The target is a STAS domain-containing protein from Streptomyces.

Target sequence: MLADMYVHTPAVVTHAVEDEVFVVRVSGSLDHDSAPLLEEACALAKDSGAPRTVIDLSLADFADSTVLHVLLAAQRDHHRQDRKLIVAGPFHEVVRRLFEVTGTAGYFTLADNVPRALEG

Starting binder sequence: MKIDKRFKRYARYLMERNSKETADKIEALVIIYDIFYVQGIQDEELRERMLSKQGVTKEEFEKIMKKLEKGYKKWLKKR

All structures and outcomes here are computed rather than measured, with each effect inferred by comparing predicted interfaces.

## Candidate 1: Gln39

The binder substitution Gln39→Glu leaves predicted binding about the same. Either side chain rests against target His69 from helix 2, so this contact seems to tolerate a negative charge. The starting design remains the running best.

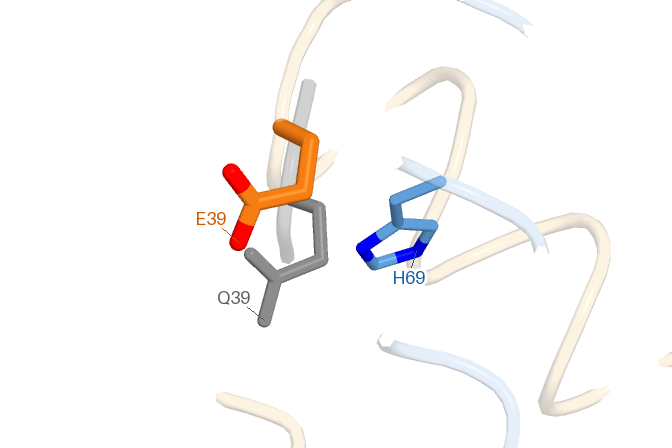
Gln39→Glu beside target His69, with the old side chain in gray, the new one in orange and target residues in blue. Only one of the repeated predictions is pictured each time, with dashes for its possible hydrogen bonds; the description keeps to bonds found in a majority of the models.

## Candidate 2: Asp34

Asp34→Ile, in helix 2, is predicted to weaken binding and is dropped. Aspartate hydrogen-bonds to target Ser65, which isoleucine's hydrocarbon side chain cannot do. That loss may be why the binder can no longer be placed reliably.

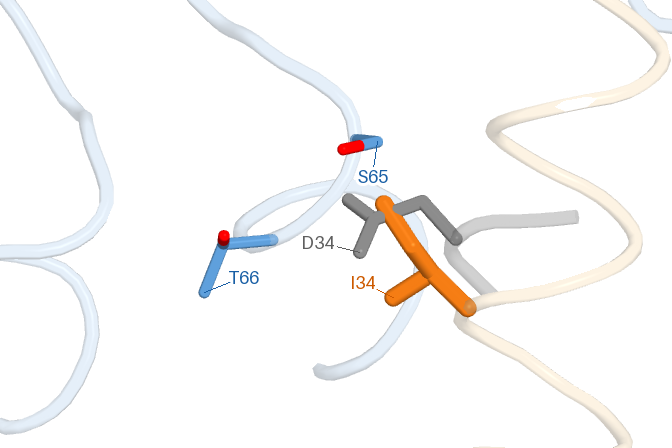
Asp34→Ile with target Ser65 and Thr66.

## Candidate 3: Gln39 and Ile41

With Gln39→Ala and Ile41→Val, computed binding holds steady and the running best stands. Alanine still meets target His69, as glutamine does. In the binder's following loop, Ile41 lies against target His69 and Leu72, whereas the shorter valine only grazes His69, suggesting that isoleucine's extra reach contributes little.

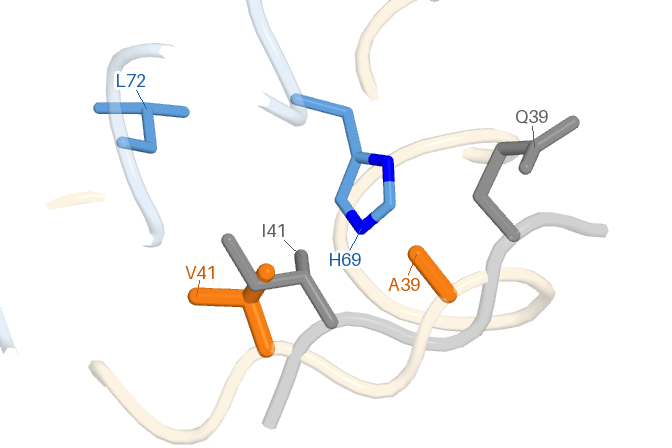
Ile41→Val and Gln39→Ala with target His69 and Leu72.

## Candidate 4: Lys53 and Gln54

A candidate carrying Lys53→Leu and Gln54→Ser in helix 3 is predicted to bind worse and is set aside. Originally, the lysine leans on target Gly103 and the glutamine hydrogen-bonds to the backbone of target Val101. Afterwards, the binder's placement is uncertain. Serine may be too short for that bond, but either substitution could be responsible.

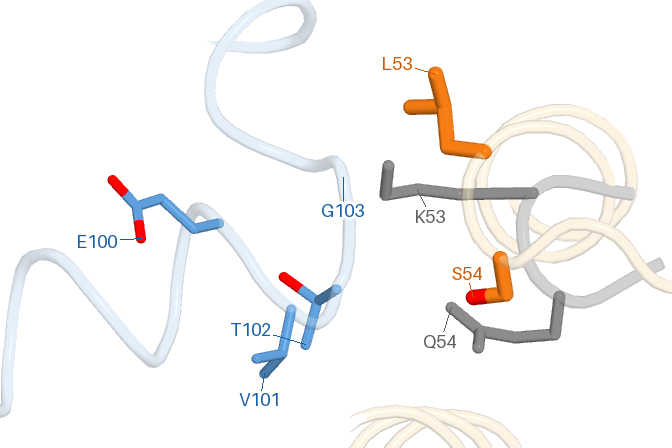
Lys53→Leu and Gln54→Ser with target Glu100 through Gly103.

## Candidate 5: Gln42 and Lys53

Together, Gln42→Tyr and Lys53→His are predicted to strengthen binding, and both enter the running best. Histidine keeps lysine's contact with target Gly103 and adds a hydrogen bond to the backbone of target Glu100. In the binder's loop, Gln42 makes a backbone hydrogen bond to target Arg76, while tyrosine only brushes that residue. Histidine's new bond is the likelier source of the gain, though the pairing leaves this unproven.

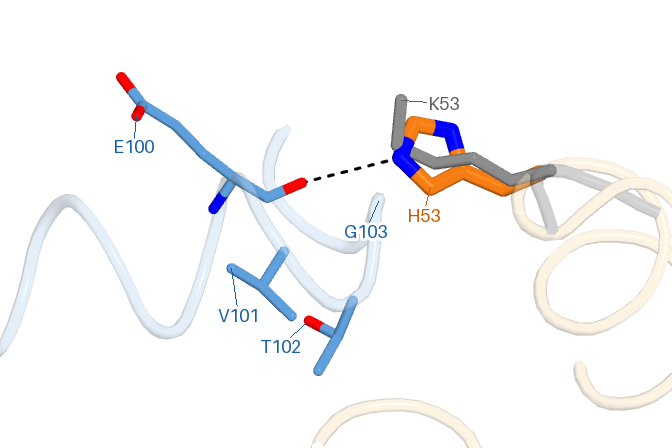
Lys53→His with target Glu100 through Gly103.

## Candidate 6: Asp24

Asp24→Glu, in helix 2, makes no real difference to computed binding and is not kept. The longer acid preserves the salt bridge to target Arg97 but gives up contact with target Val101. Binder Lys20 also ceases to sit near the like-charged Arg97, so small effects may cancel.

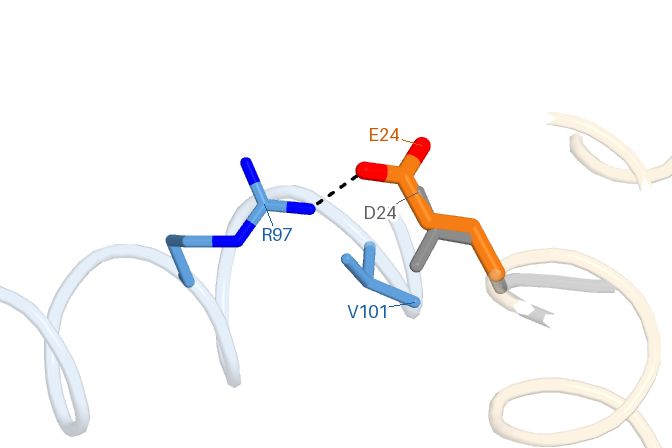
Asp24→Glu with target Arg97 and Val101.

## Candidate 7: Lys20

Predicted binding is essentially unchanged by Lys20→Arg, so lysine stays. Both residues put a positive charge on helix 2 close to target Arg97, presumably leaving any repulsion in place.

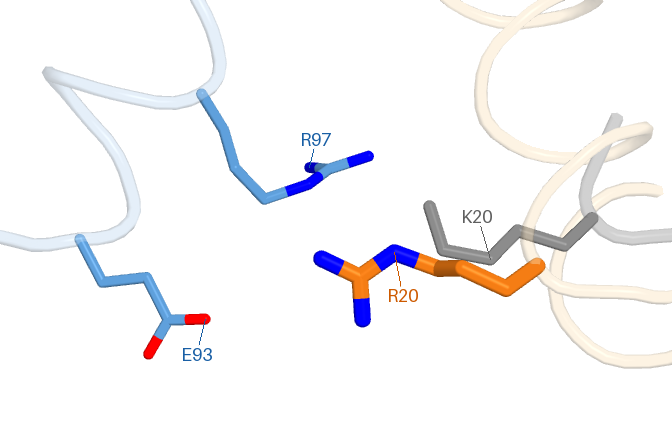
Lys20→Arg with target Glu93 and Arg97.

## Candidate 8: Ala28

Ala28→Tyr sends computed binding sharply down and is rejected. Alanine's methyl group fits between helix 2 and target Val101. A bulky aromatic ring probably has no room there, which would explain why no convincing bound arrangement emerges.

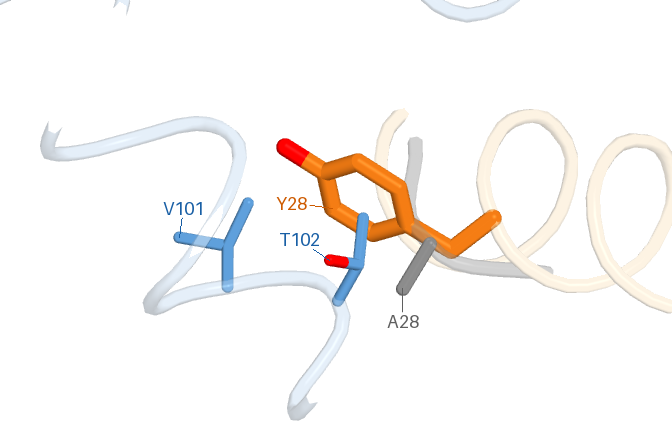
Ala28→Tyr with target Val101 and Thr102.

## Candidate 9: Ile41

Ile41→Phe sends computed binding sharply up and joins the running best. Just before this change, the loop isoleucine contacts only target His69. Phenylalanine spreads across His69, Leu72, Ala73 and Arg76, on successive turns of a target helix. Its broad ring appears to cover a surface that neither isoleucine nor valine can span.

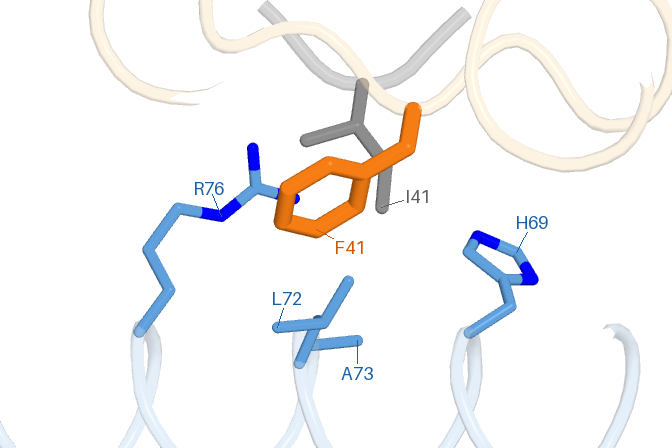
Ile41→Phe with target His69, Leu72, Ala73 and Arg76.

## Candidate 10: Arg9, Glu27, Asp34 and Leu46

Combining Arg9→Lys, Glu27→Phe, Asp34→Leu and Leu46→Glu is predicted to weaken binding greatly, and none is retained. The binder has no dependable position on the target. Its Arg9 has no steady contact to lose, but the other changes remove Glu27's salt bridge to target Arg97 and Asp34's hydrogen bond to target Ser65. They also put a charge where Leu46, in helix 3, nestles against target Leu72 and Tyr107. Burying a charge is usually costly, but the causes cannot be separated.

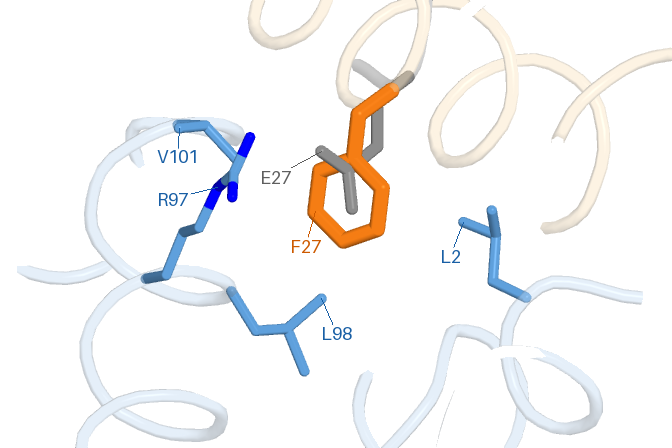
Glu27→Phe with target Leu2, Arg97, Leu98 and Val101.

## Candidate 11: Thr22, Tyr42, Arg47 and Gln54

With Thr22→Ile, Tyr42→Gln, Arg47→Leu and Gln54→Asn, the binder is predicted to bind better and becomes the running best. Binder positions 22 and 47 make no lasting target contact before or after. The restored Gln42 forms a backbone hydrogen bond to target Arg76, as tyrosine also does by this stage.

Asparagine keeps glutamine's bond to the backbone of target Val101, and binder His53 gains contact with target Thr102. The shorter amide may draw helix 3 closer, although its effect is not isolated.

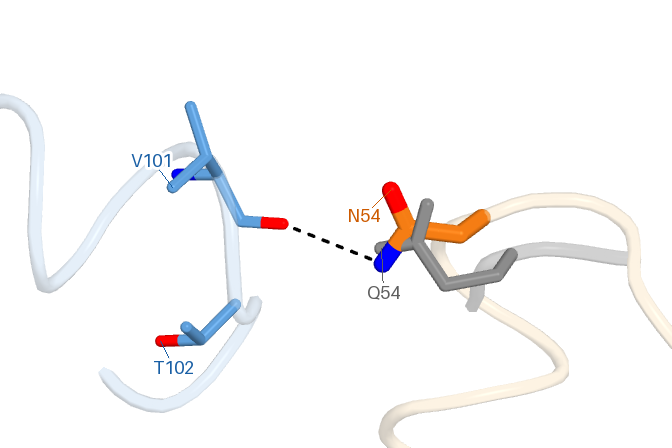
Gln54→Asn with target Val101 and Thr102.

## Candidate 12: Arg6

Arg6→Glu leaves computed binding level and is not adopted. Neither residue at this helix 1 position engages the target consistently, which probably explains why even a charge reversal is tolerated.

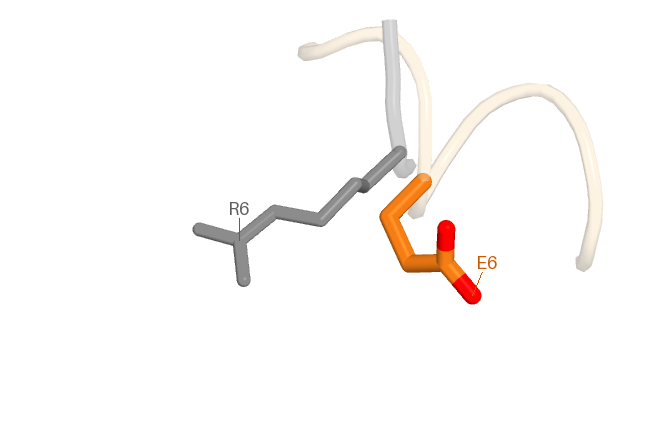
Arg6→Glu, with no target residue near enough to be drawn.

## Candidate 13: Glu21, Glu27, Gln39 and Phe61

The set Glu21→Lys, Glu27→Leu, Gln39→Lys and Phe61→Leu is predicted to strengthen binding, and all four carry forward. Binder positions 21 and 61 have no steady target partner in either form. In helix 2, Glu27 forms a salt bridge with target Arg97 and touches target Met1 and Leu2. Leucine instead lies against Arg97 and target Val101, a plausible fit because arginine's stalk is nonpolar. Binder Lys39 keeps the contact with target His69 and extends to Thr66.

Elsewhere, binder Lys5 gains a salt bridge to target Asp33, binder Lys8 hydrogen-bonds to target Ser65, and binder Asp24 meets target Val101, while binder Val30 leaves target Leu2. The gain may reflect this wider adjustment and cannot be assigned to one substitution.

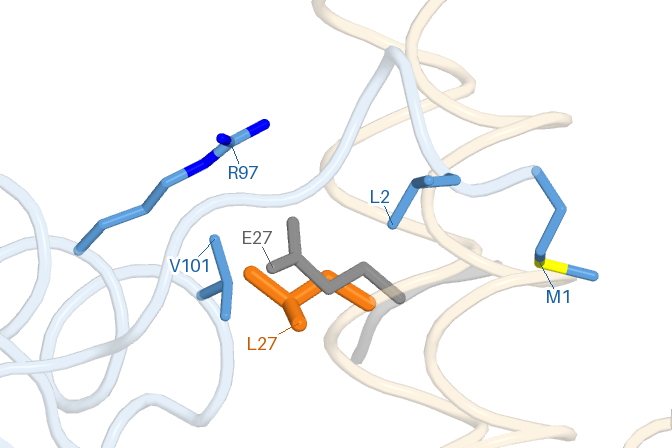
Glu27→Leu with target Met1, Leu2, Arg97 and Val101.

## Candidate 14: Arg9, Arg12, Lys39 and Met50

After Arg9→Trp, Arg12→Tyr, Lys39→Leu and Met50→His, computed binding goes far down, so the running best stands. The modelled complex is too uncertain to show new contacts. Neither helix 1 arginine has a regular target partner, whereas binder Lys39 touches target Thr66 and His69, and binder Met50 sits against target Thr102 and Thr104. A rigid, polar histidine may fit poorly in place of flexible methionine, though the other changes could also matter.

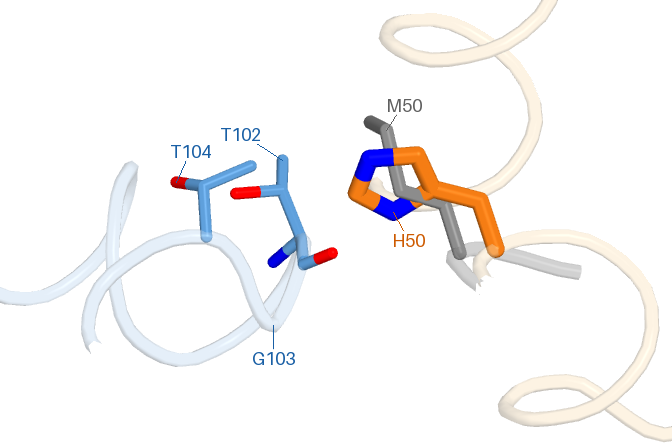
Met50→His with target Thr102, Gly103 and Thr104.

## Candidate 15: Lys8, Asp24, Asp34 and His53

A binder with Lys8→Arg, Asp24→Leu, Asp34→Ser and His53→Val is predicted to bind much worse and is discarded. It shifts on the target. Arginine loses lysine's salt bridge to target Asp64 and hydrogen bond to Ser65, merely skimming target Ser29, Asp31 and Phe62. Leucine forfeits the salt bridge to target Arg97. Valine keeps contact with target Gly103 but loses Thr102 and the bond to Glu100's backbone.

Binder Lys5 and Leu27 also lose their partners. Serine still hydrogen-bonds to target Ser65, and binder Lys39 gains a bond to target Thr66, but these apparently cannot offset the losses.

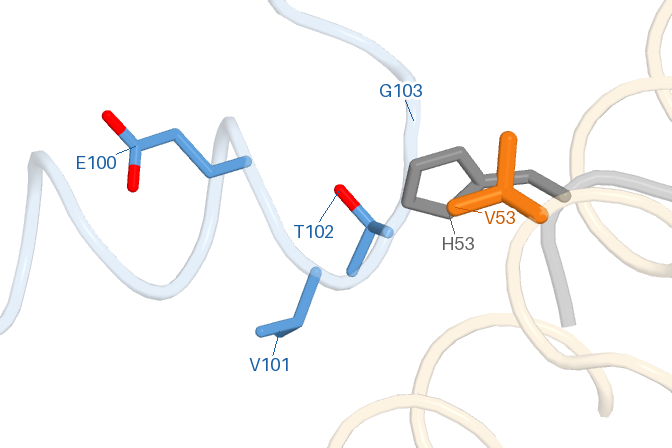
His53→Val with target Glu100 through Gly103.

## Candidate 16: Arg9, Ala23, Met50 and His53

Arg9→Met, Ala23→Gln, Met50→Ser and His53→Glu together lower predicted binding and are not kept. Binder position 9 still lacks a steady contact, and position 23 stays at the fringe of target Arg97. Serine trades methionine's packing against target Thr102 and Thr104 for a hydrogen bond to Thr102's backbone. Glutamate loses histidine's bond to target Glu100 and scarcely reaches Gly103, while binder Lys8 loses its bond to target Ser65. A looser fit of helix 3 is a plausible cause.

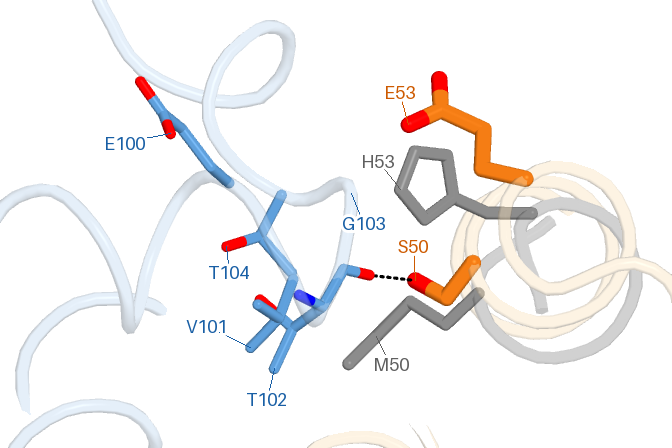
His53→Glu and Met50→Ser with target Glu100 through Thr104.

## Candidate 17: Leu46

On its own, Leu46→Phe is predicted to weaken binding severely, so leucine stays. The ring keeps leucine's contacts with target Leu72 and Tyr107 and adds Thr104, so the contacts do not explain the drop. Perhaps the larger, flatter side chain strains the fit of helix 3.

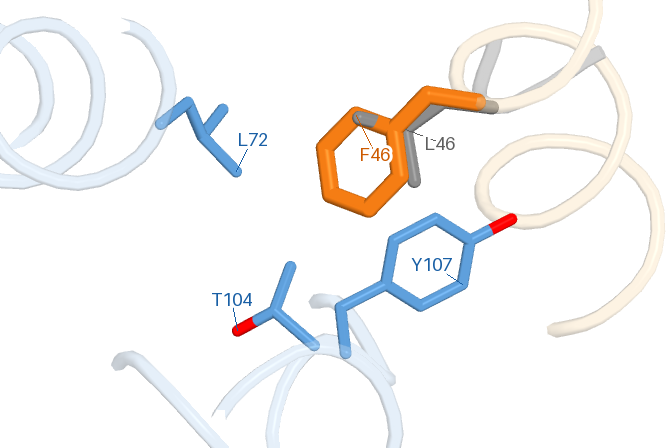
Leu46→Phe with target Leu72, Thr104 and Tyr107.

## Candidate 18: Lys8, Arg9, Lys39 and Met50

With Lys8→Asn, Arg9→Trp, Lys39→Glu and Met50→Gln, computed binding falls steeply, leaving the running best unchanged. No trustworthy binding geometry results. Asparagine cannot reproduce binder Lys8's salt bridge to target Asp64, and glutamine is more polar than the methionine facing target Thr102 and Thr104. Glutamate beside target His69 is tolerated in the starting design, which makes it a less likely cause without excluding it.

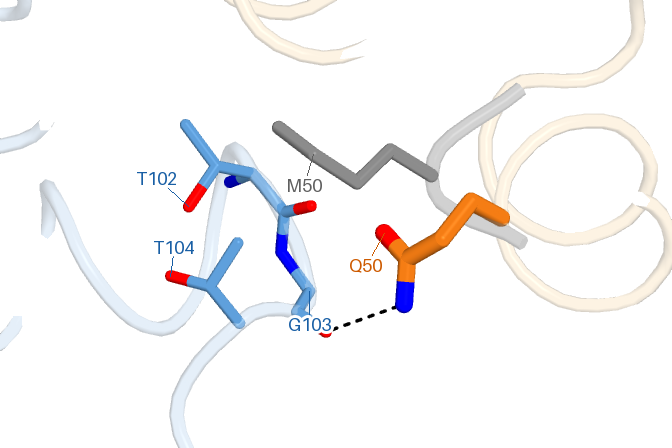
Met50→Gln with target Thr102, Gly103 and Thr104.

## Candidate 19: Lys8, Asp24, Ile35 and Met50

The candidate with Lys8→Tyr, Asp24→Glu, Ile35→Trp and Met50→Ile is predicted to bind far worse and is dropped. Where it sits is unclear, so any explanation is tentative. Tryptophan may overfill the space that binder Ile35 occupies against target Leu68, His69 and Leu72. Tyrosine removes the charge paired with target Asp64, and branched isoleucine may not match methionine's fit against target Thr102 and Thr104. Asp24→Glu alone has little effect in an earlier background.

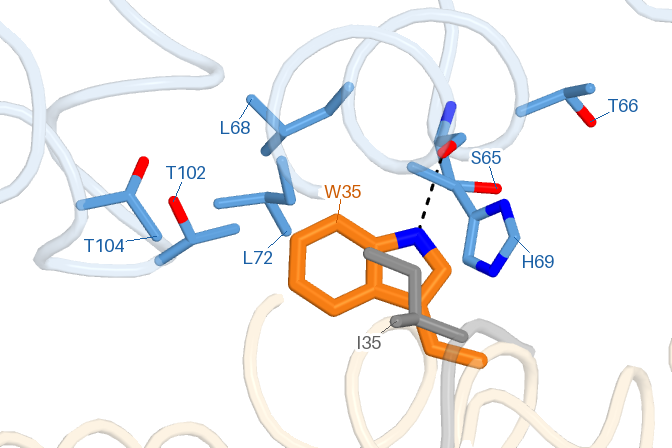
Ile35→Trp with nearby target residues, including Leu68, His69 and Leu72.

## What this target wants from a binder

Candidate 13 is the overall best, with a confidently modelled interface and far stronger predicted binding than the start. It carries Glu21→Lys, Thr22→Ile, Glu27→Leu, Gln39→Lys, Ile41→Phe, Arg47→Leu, Lys53→His, Gln54→Asn and Phe61→Leu.

Final binder sequence: MKIDKRFKRYARYLMERNSKKIADKILALVIIYDIFYVKGFQDEELLERMLSHNGVTKEELEKIMKKLEKGYKKWLKKR

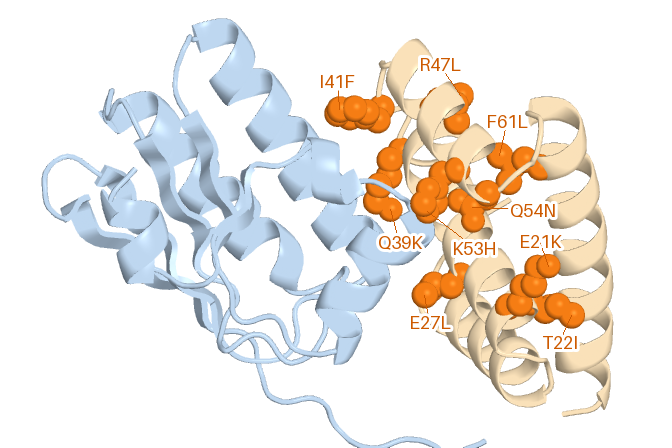
The final complex, with the target in pale blue, the binder in pale orange and side chains that differ from the start as orange spheres.

The predictions favor a nonpolar center with closely matched side-chain sizes. The clearest gain is an aromatic ring at binder position 41, covering the target helix from His69 to Arg76. Binder position 28 is best left small against target Val101, and position 46 prefers leucine to phenylalanine. The binder's Leu27, Ile31, Ile35 and Met50 complete this surface, although none is tested alone.

Around that center, the predictions favor complementary polar groups. Binder Lys5 and Lys8 pair with target Asp33 and Asp64, an acid at binder position 24 pairs with target Arg97, and binder Asp34 hydrogen-bonds to target Ser65. Histidine at binder position 53 and an amide at 54 bond to the target backbone at Glu100 and Val101. Binder positions 6, 20 and 39 tolerate the single substitutions tried.

The changes most clearly disfavored are tyrosine at binder position 28, phenylalanine at 46 and isoleucine at 34. Combined substitutions also suggest, less firmly, avoiding the replacement of binder Lys8, Met50 or His53.